User: The target is the universal stress protein from Limnobacter: MFTSILLATDASECSMAAAAKAVELAASSKAQLTVVYVSAPYFYLDKAEKAEFNKRSEETANKAFEQIKAMVPKRKMSADSVHTVIKQGKRPSTAILDVAKAAHADLIIMGSHGHSGLNRLMLGSVANEVVTQAKCAVLITK
The starting minibinder is: MLPAALVPDDEENDKEFVKVLKKHLKEFAKKDAEALEKGGQVIIAGIKDEDFLKEAKKLYKAQNFKLLEDGEALVFELQ

Folding the sequences together gives this model.
């Protein structure tokens, strides 16, 4: 019998706390863990700026993936049960929901550190859309 | 190819997963209280099990969260 957990991360400190919970649940449930990092700029970028943004986002994502994989308890969970995905240029809620559907996720875990202003508004929108559209359980910390 | 291994959720897997999640609630409430700033929020959605919901409300309240919403989702805010 097989369980699938999706962790959506933005590599923030709050997101790493969510990652710890996802790893713990995956280990205790013997579930597959998929980690998605969504890279989308908050404002318009030209072609050169977008390329630099994507490069820096990939570096950030890979660093977060290494940190999350380091949380994996070797005795309880194989590294082969952790899958990592970077989604670029997509609306974050759509990317998260698409990956959840493809992975047959039983649970979506999200962690994000939102502040006032535009970033906070976008994070609230993403959380609301995931909560209302997901076909599975959702845990969000923000 | 992974036949059957990626079969959509069935009732048995969902119930088993809710049991596991329920066992972790106390530790998760503690971790969330340690990780969040005052005013930070936890949202739990897509779970209908009444014992789970009752336990989640009890355990997050014990960690100084206030219940803001109790409907389609539980929304908690750290005080």
């Amino acid at each position: 019998m097989f369980t699938s957990i999706l962790l959506a991360t933005d590599a923030s400190e709050c997101s790493m706390a969510a990652a710890a919970k996802a790893v713990e649940l995956a280990a205790s449930s013997k579930a597959q863990l998929t980690v998605v990092y969504v890279s989308a700029p908050y404002f318009y970028l030209d072609k050169a700026e977008k390329a630099e943004f994507n490069k820096r986002s990939e570096e950030t994502a890979n660093k977060a993936f290494e940190q999350i994989k380091a949380m994996v308890p070797k005795r309880k969970m194989s590294a082969d049960s952790v899958h990592t995905v970077i989604k670029q240029g997509k609306r974050p809620s759509t990317a998260i929901l698409d990956v959840a559907k493809a992975a047959h996720a039983d649970l979506i875990i999200m962690g994000s550190h939102g502040h006032s202003g535009l970033n906070r508004l976008m994070l609230g929108s993403v959380a609301n859309e995931v909560v209302t559209q997901a076909k599975c359980a959702v845990l969000i910390t923000k | 190819m992974l036949p059957a291994a990626l079969v959509p959720d069935d009732e048995e897997n969902d119930k088993e997963f809710v049991k596991v999640l329920k066992k972790h609630l106390k530790e998760f409430a503690k971790k969330d209280a340690e990780a969040l700033e005052k005013g930070g929020q936890v949202i739990i959605a897509g779970i209908k099990d009444e014992d789970f919901l009752k336990e989640a409300k009890k355990l997050y309240k014990a960690q100084n969260f206030k219940l803001l919403e109790d409907g389609e989702a539980l929304v908690f805010e750290l005080q």

Advisor: All structures and binding outcomes here are predictions, with no measured affinities behind them.

User: What does p.Leu6Tyr do? The binder's Leu6 sits in a loop, without lasting target contact.

Advisor: The modelled interface deteriorates sharply, leaving no reliable binding pose. The contacts do not explain why, and the starting design remains the parent.

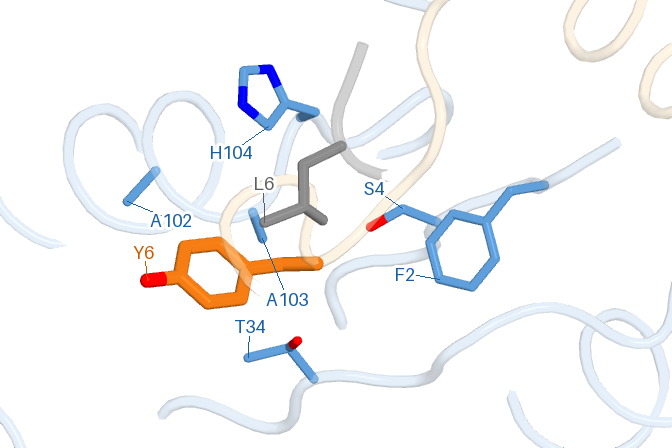
Overlay of p.Leu6Tyr on the parent's pose near target Phe2, Ser4 and His104, with the old side chain gray, the new orange and the target blue. The close-ups each come from a single predicted structure, whose polar contacts are dashed; a bond that most other predictions lack is treated as absent in the text.

User: And p.Asp32Glu? Asp32, in the binder's first helix, forms a salt bridge with target Lys21.

Advisor: The predicted effect is strongly negative, with no dependable pose. The charge is unchanged, so the extra methylene probably misplaces the carboxylate.

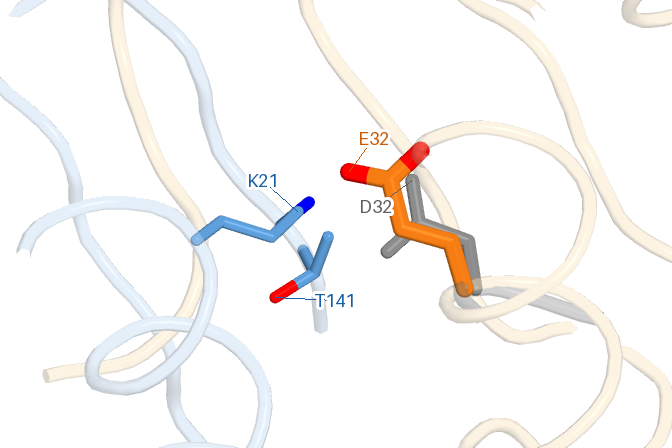
Overlay of p.Asp32Glu on the parent's pose, with target Lys21 and Thr141.

User: What about p.Gly46Ala, at a loop glycine grazing target Cys136 and Ala137?

Advisor: The modelled interface deteriorates badly, and no convincing complex forms. There may be no room for a methyl group, or the loop may need glycine's backbone freedom.

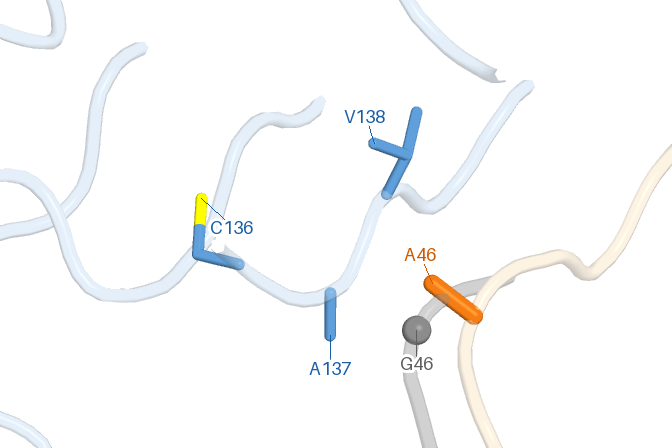
The p.Gly46Ala site beside target Cys136, Ala137 and Val138.

User: How does p.Lys31Ile fare? This helix lysine makes a salt bridge with target Glu24.

Advisor: The modelled interface improves, and this mutant becomes the parent. Ile31 rests against target Lys21. Binder Phe28 also reaches target Leu139, while binder Asp32 hydrogen-bonds to target Thr141 and binder Leu36 leans on it. Nonpolar contact with the lysine's hydrocarbon stem seems to seat the helix better than an exposed ion pair.

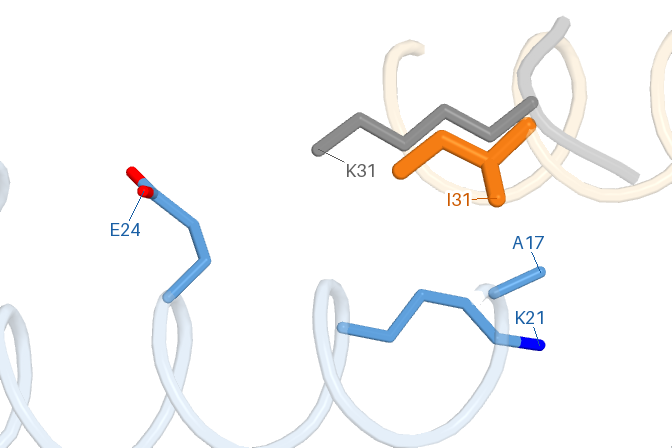
The p.Lys31Ile site with target Ala17, Lys21 and Glu24.

User: What about p.Glu16Asp + p.Ile44Leu? Helix residue Glu16 brushes target Met1, and Ile44, on the binder's first strand, contacts target Leu139.

Advisor: Together they have a large negative predicted effect and give no trustworthy pose. This mutant alone cannot separate their contributions.

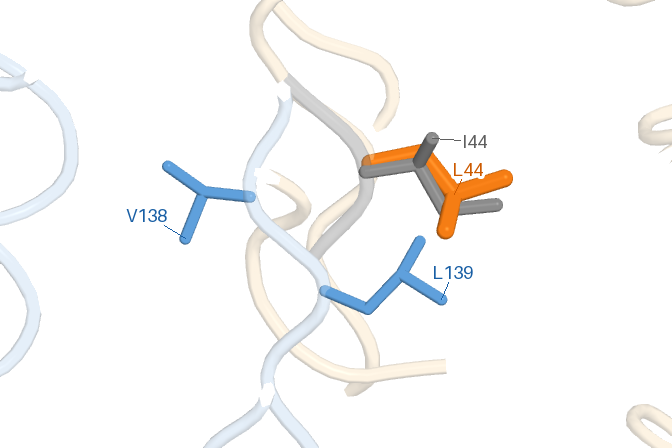
Overlay of p.Ile44Leu on the parent's pose, with target Val138 and Leu139.

User: And p.Leu21Phe + p.Glu27Leu, both in the helix? Leu21 touches target Leu25, and Glu27 lies near the like-charged target Glu24.

Advisor: The predicted effect is positive, so both substitutions join the parent. The pose shifts: Phe21 meets target Leu25, Leu107 and Leu139, Leu27 lies against target Glu24, and binder Val20 reaches target Ser28. Filling a hydrophobic patch and removing repulsion could both help, but neither is tested separately.

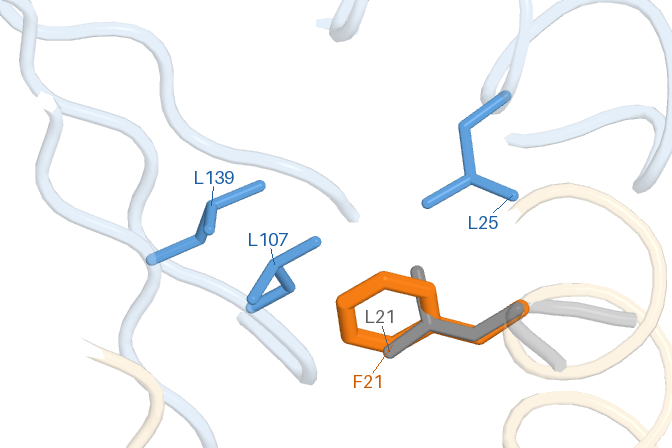
The p.Leu21Phe site with target Leu25, Leu107 and Leu139.

User: What does p.Asp32Leu do? Asp32 now lies against target Lys21, pairs with its charge and hydrogen-bonds to target Thr141.

Advisor: The modelled interface deteriorates severely, with no credible pose. Leucine can make neither polar interaction. Given the glutamate result, the site appears to need both aspartate's charge and its short reach.

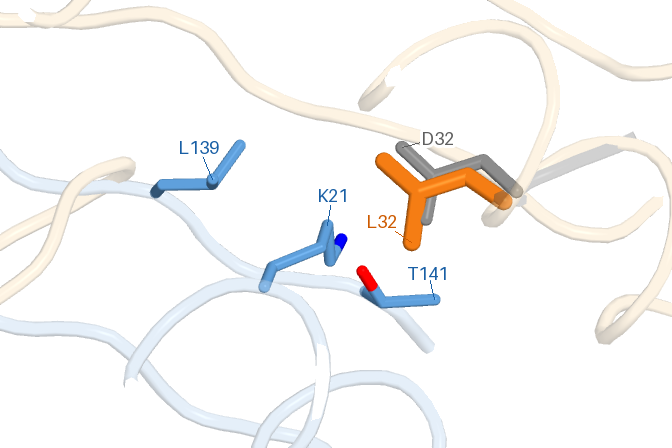
Overlay of p.Asp32Leu on the parent's pose, with target Lys21, Leu139 and Thr141.

User: How about p.Phe17Tyr + p.Gln41Ala? Helix residue Phe17 nestles among target Thr3, Ile5, Leu25, Asp106 and Leu107. Strand residue Gln41 lies along target Lys142, sharing a backbone hydrogen bond.

Advisor: The predicted effect is markedly negative. Tyr17 moves to target Met1 and Phe2, and Ala41 keeps only the backbone bond. Binder Val20 and Phe21 lose target Ser28 and Leu25, respectively. A hydroxyl may suit the largely nonpolar pocket poorly, though either substitution could contribute.

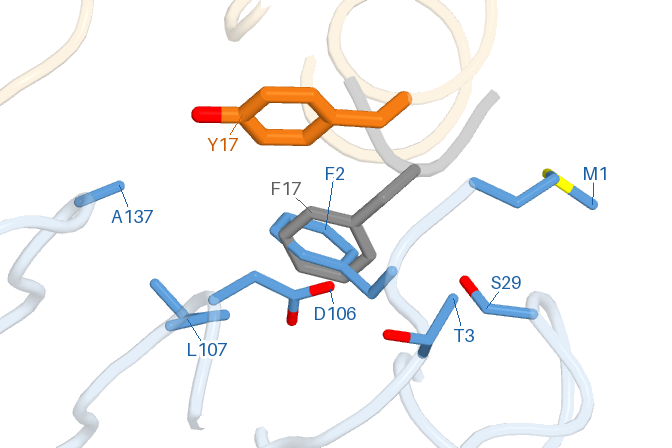
The p.Phe17Tyr site with target Met1, Phe2, Thr3, Asp106 and Leu107.

User: And p.Phe28Ile + p.Ile43Leu? Helix residue Phe28 touches target Lys21, Glu24, Leu25 and Leu139, while strand residue Ile43 bonds backbone to backbone with target Ile140.

Advisor: No reliable pose survives, as the modelled interface deteriorates greatly. Losing the broad ring or the strand-favoring β-branch could each be responsible.

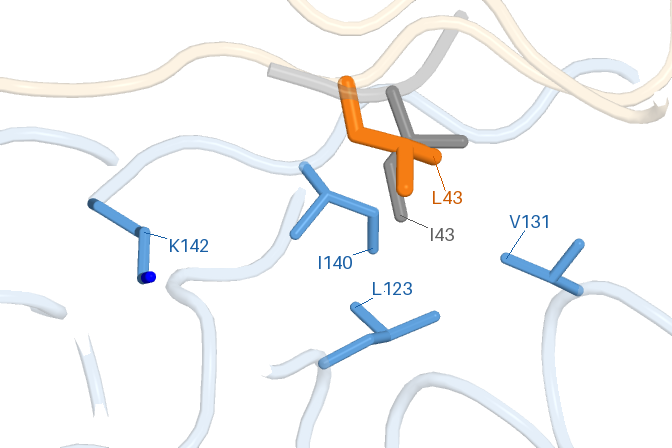
The p.Ile43Leu site with target Leu123, Val131, Ile140 and Lys142.

User: What about p.Ala45Val? This strand alanine shares a backbone hydrogen bond with target Val138.

Advisor: A large negative effect is predicted, with no settled pose. Valine usually suits strands, so crowding, perhaps against target Val131, is the likelier cause.

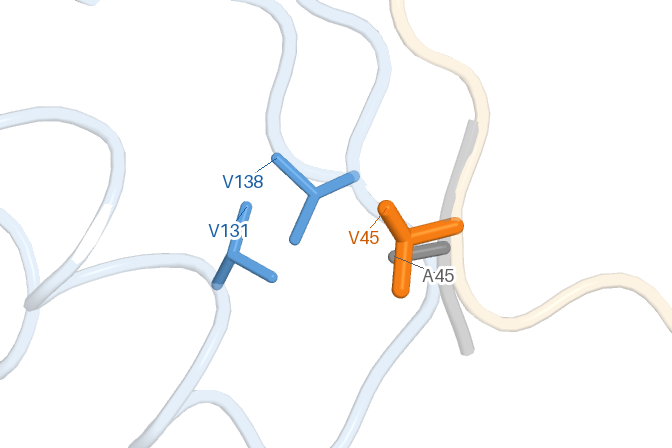
The p.Ala45Val site with target Val131 and Val138.

User: How does p.His24Gln fare? This helix histidine contacts target Glu24 and Leu25 and hydrogen-bonds to target Ser28.

Advisor: The modelled interface holds about level, and the parent stays. Gln24 loses Leu25 but keeps the Glu24 contact and Ser28 bond, which a similarly sized polar group can apparently supply.

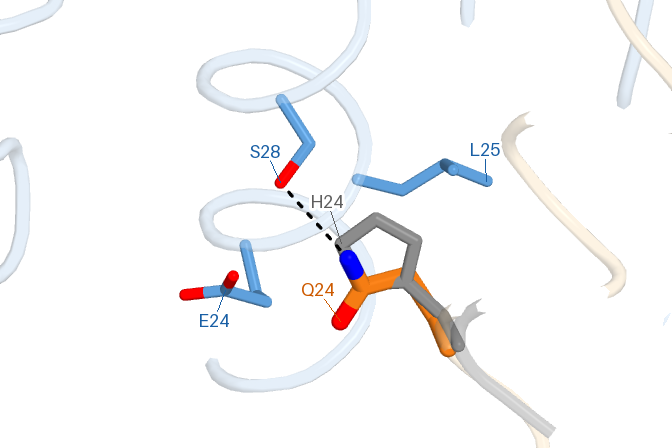
The p.His24Gln site with target Glu24, Leu25 and Ser28.

User: And p.His24Tyr + p.Gln41Ala, replacing that histidine and the glutamine alongside target Lys142?

Advisor: Here the predicted effect is negative. Tyr24 hydrogen-bonds to target Glu24 and Ser28, and Ala41 keeps its backbone bond and touches target Leu118. However, the pose shifts, separating binder Phe17 from target Ile5 and binder Phe21 from target Leu107. That lost packing may outweigh the gains, though neither substitution is isolated.

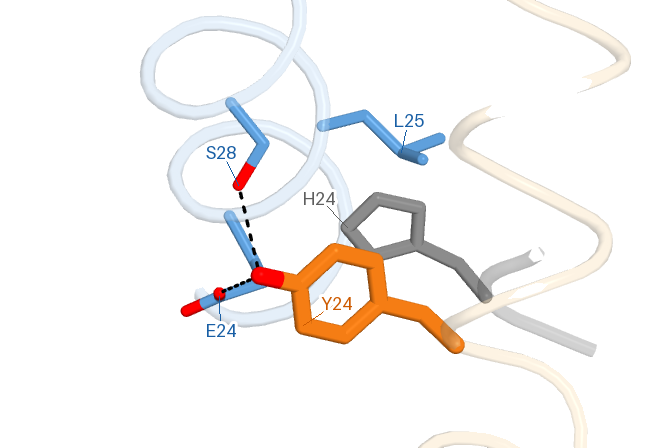
The p.His24Tyr site with target Glu24, Leu25 and Ser28.

User: What does p.Leu27Phe do to the leucine resting on target Glu24?

Advisor: The modelled interface deteriorates. Phe27 still touches Glu24, and binder Val20 gains target Leu25, but binder His24 loses Leu25 and binder Phe17 loses target Asp106. The ring may nudge the helix out of place.

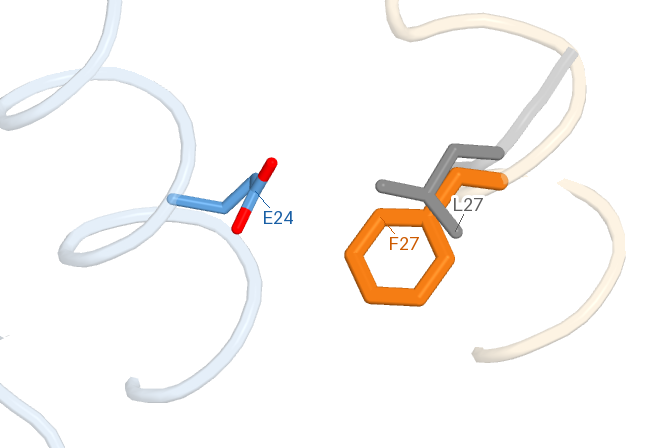
The p.Leu27Phe site beside target Glu24.

User: And p.Leu27Met, at the same contact?

Advisor: Its predicted effect is negative too. Met27 retains target Glu24, yet binder Phe17 again loses target Asp106. Leucine's compact shape seems to matter beyond hydrophobicity alone.

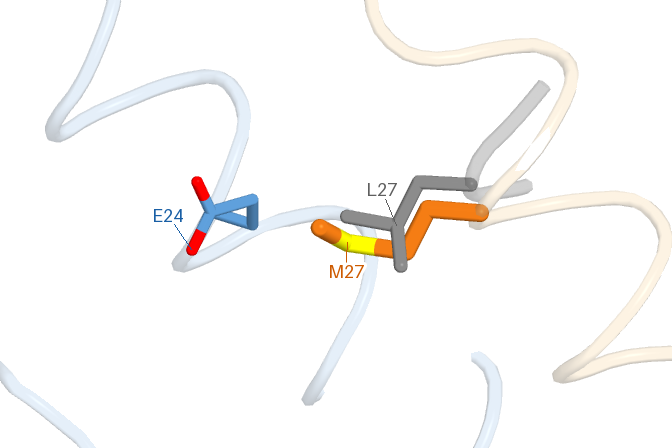
The p.Leu27Met site beside target Glu24.

User: What about p.Glu16Asp alone, at the glutamate brushing target Met1?

Advisor: The predicted effect is neutral, so the parent stands. Asp16 has no persistent target contact. This points to p.Ile44Leu as the likely problem in the earlier pair, although the parent has since changed.

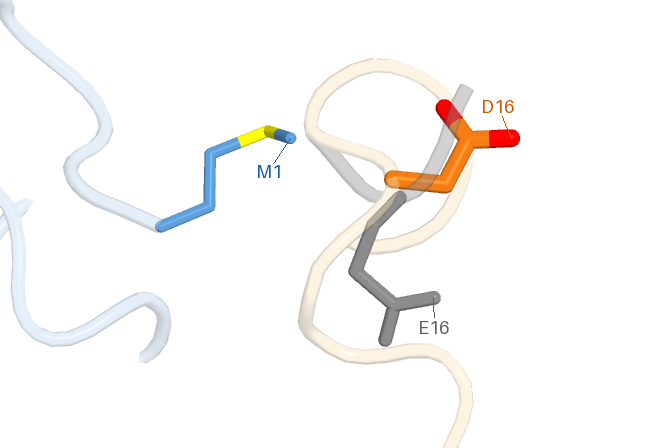
The p.Glu16Asp site near target Met1.

User: How about p.Gln41Tyr + p.Val42Tyr? Gln41 pairs with target Lys142, and its strand neighbor Val42 only skims target Leu139 and Ile140.

Advisor: The modelled interface deteriorates drastically, without a dependable pose. Bulky rings may obstruct strand pairing, but their separate effects are unknown.

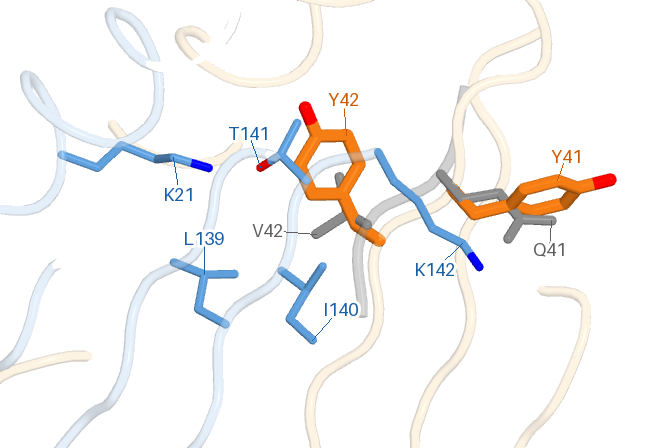
Overlay of p.Gln41Tyr + p.Val42Tyr on the parent's pose, with target Lys21 and Leu139 through Lys142.

User: And p.Leu36Phe, at the loop leucine leaning on target Thr141?

Advisor: The prediction is strongly negative, and no convincing pose emerges. The space probably cannot accommodate a rigid ring.

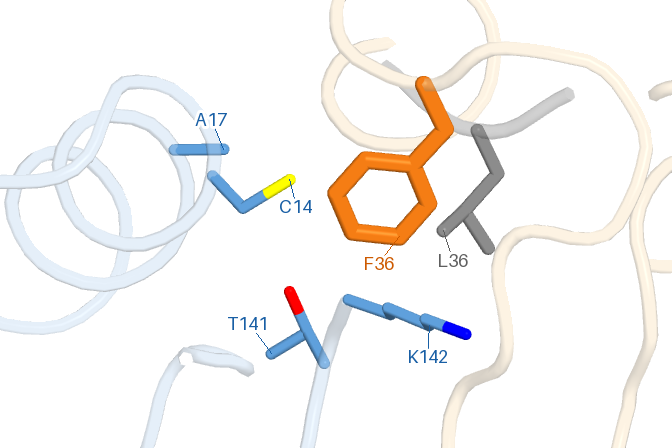
The p.Leu36Phe site with target Cys14, Ala17, Thr141 and Lys142.

User: What does p.Ile44Ala do to the strand residue against target Leu139?

Advisor: The modelled interface deteriorates steeply, and the pose becomes unreliable. Alanine removes hydrophobic bulk. Since leucine also seems unsuitable, isoleucine's β-branched shape probably matters as well.

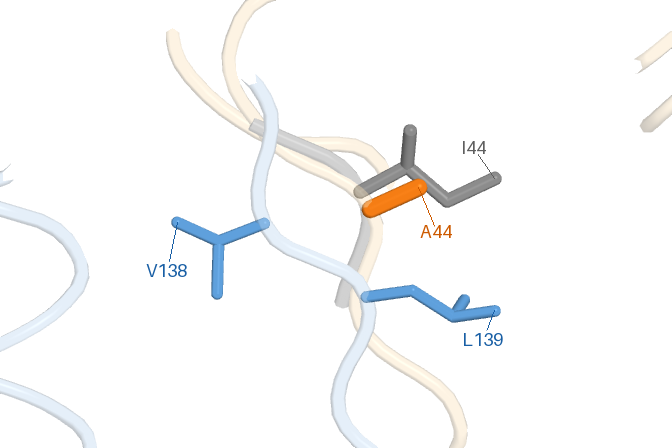
The p.Ile44Ala site with target Val138 and Leu139.

User: And p.Ile43Pro, where the binder's backbone bonds to target Ile140?

Advisor: The predicted effect is heavily negative, with no credible complex. Proline lacks an amide hydrogen and restricts the backbone, which likely disrupts strand pairing.

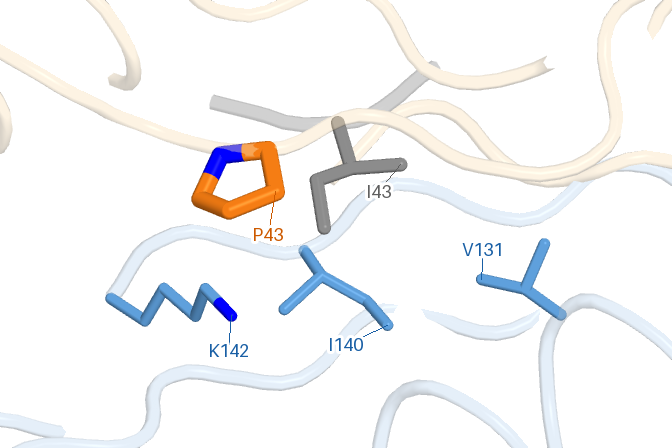
Overlay of p.Ile43Pro on the parent's pose, with target Val131, Ile140 and Lys142.

User: Which design is best overall?

Advisor: The parent carrying p.Leu21Phe + p.Glu27Leu + p.Lys31Ile, whose modelled interface is confidently predicted and greatly improved over the start: MLPAALVPDDEENDKEFVKVFKKHLKLFAKIDAEALEKGGQVIIAGIKDEDFLKEAKKLYKAQNFKLLEDGEALVFELQ

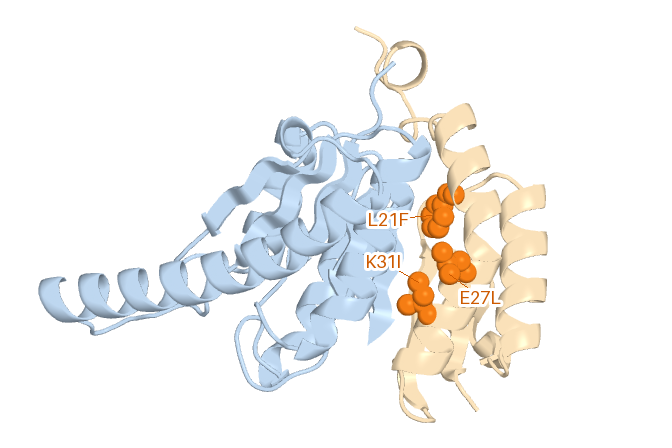
The final complex, with the target pale blue, the binder pale orange and the changed side chains as orange spheres.

User: What does this target want from a binder?

Advisor: The predictions favor a strand paired with the target's edge strand, next to a helix covering its hydrophobic patch. Binder Gln41, Ile43 and Ala45 make backbone bonds to target Lys142, Ile140 and Val138. They are best accompanied by β-branched Ile44 against target Leu139, glycine at binder position 46 and leucine at 36.

On the helix, the favored design spreads Phe17, Phe21 and Phe28 over target Ile5, Leu25, Leu107 and Leu139. Compact aliphatic Leu27 and Ile31 rest on target Glu24 and Lys21. Short, acidic Asp32 engages target Lys21 and Thr141, while histidine or glutamine at binder position 24 bonds to target Ser28.

The predictions argue against proline in the strand, extra bulk at binder positions 6, 36, 45 and 46, and trimming Ile44. They also disfavor lengthening or neutralizing Asp32, and replacing Leu27 with phenylalanine or methionine.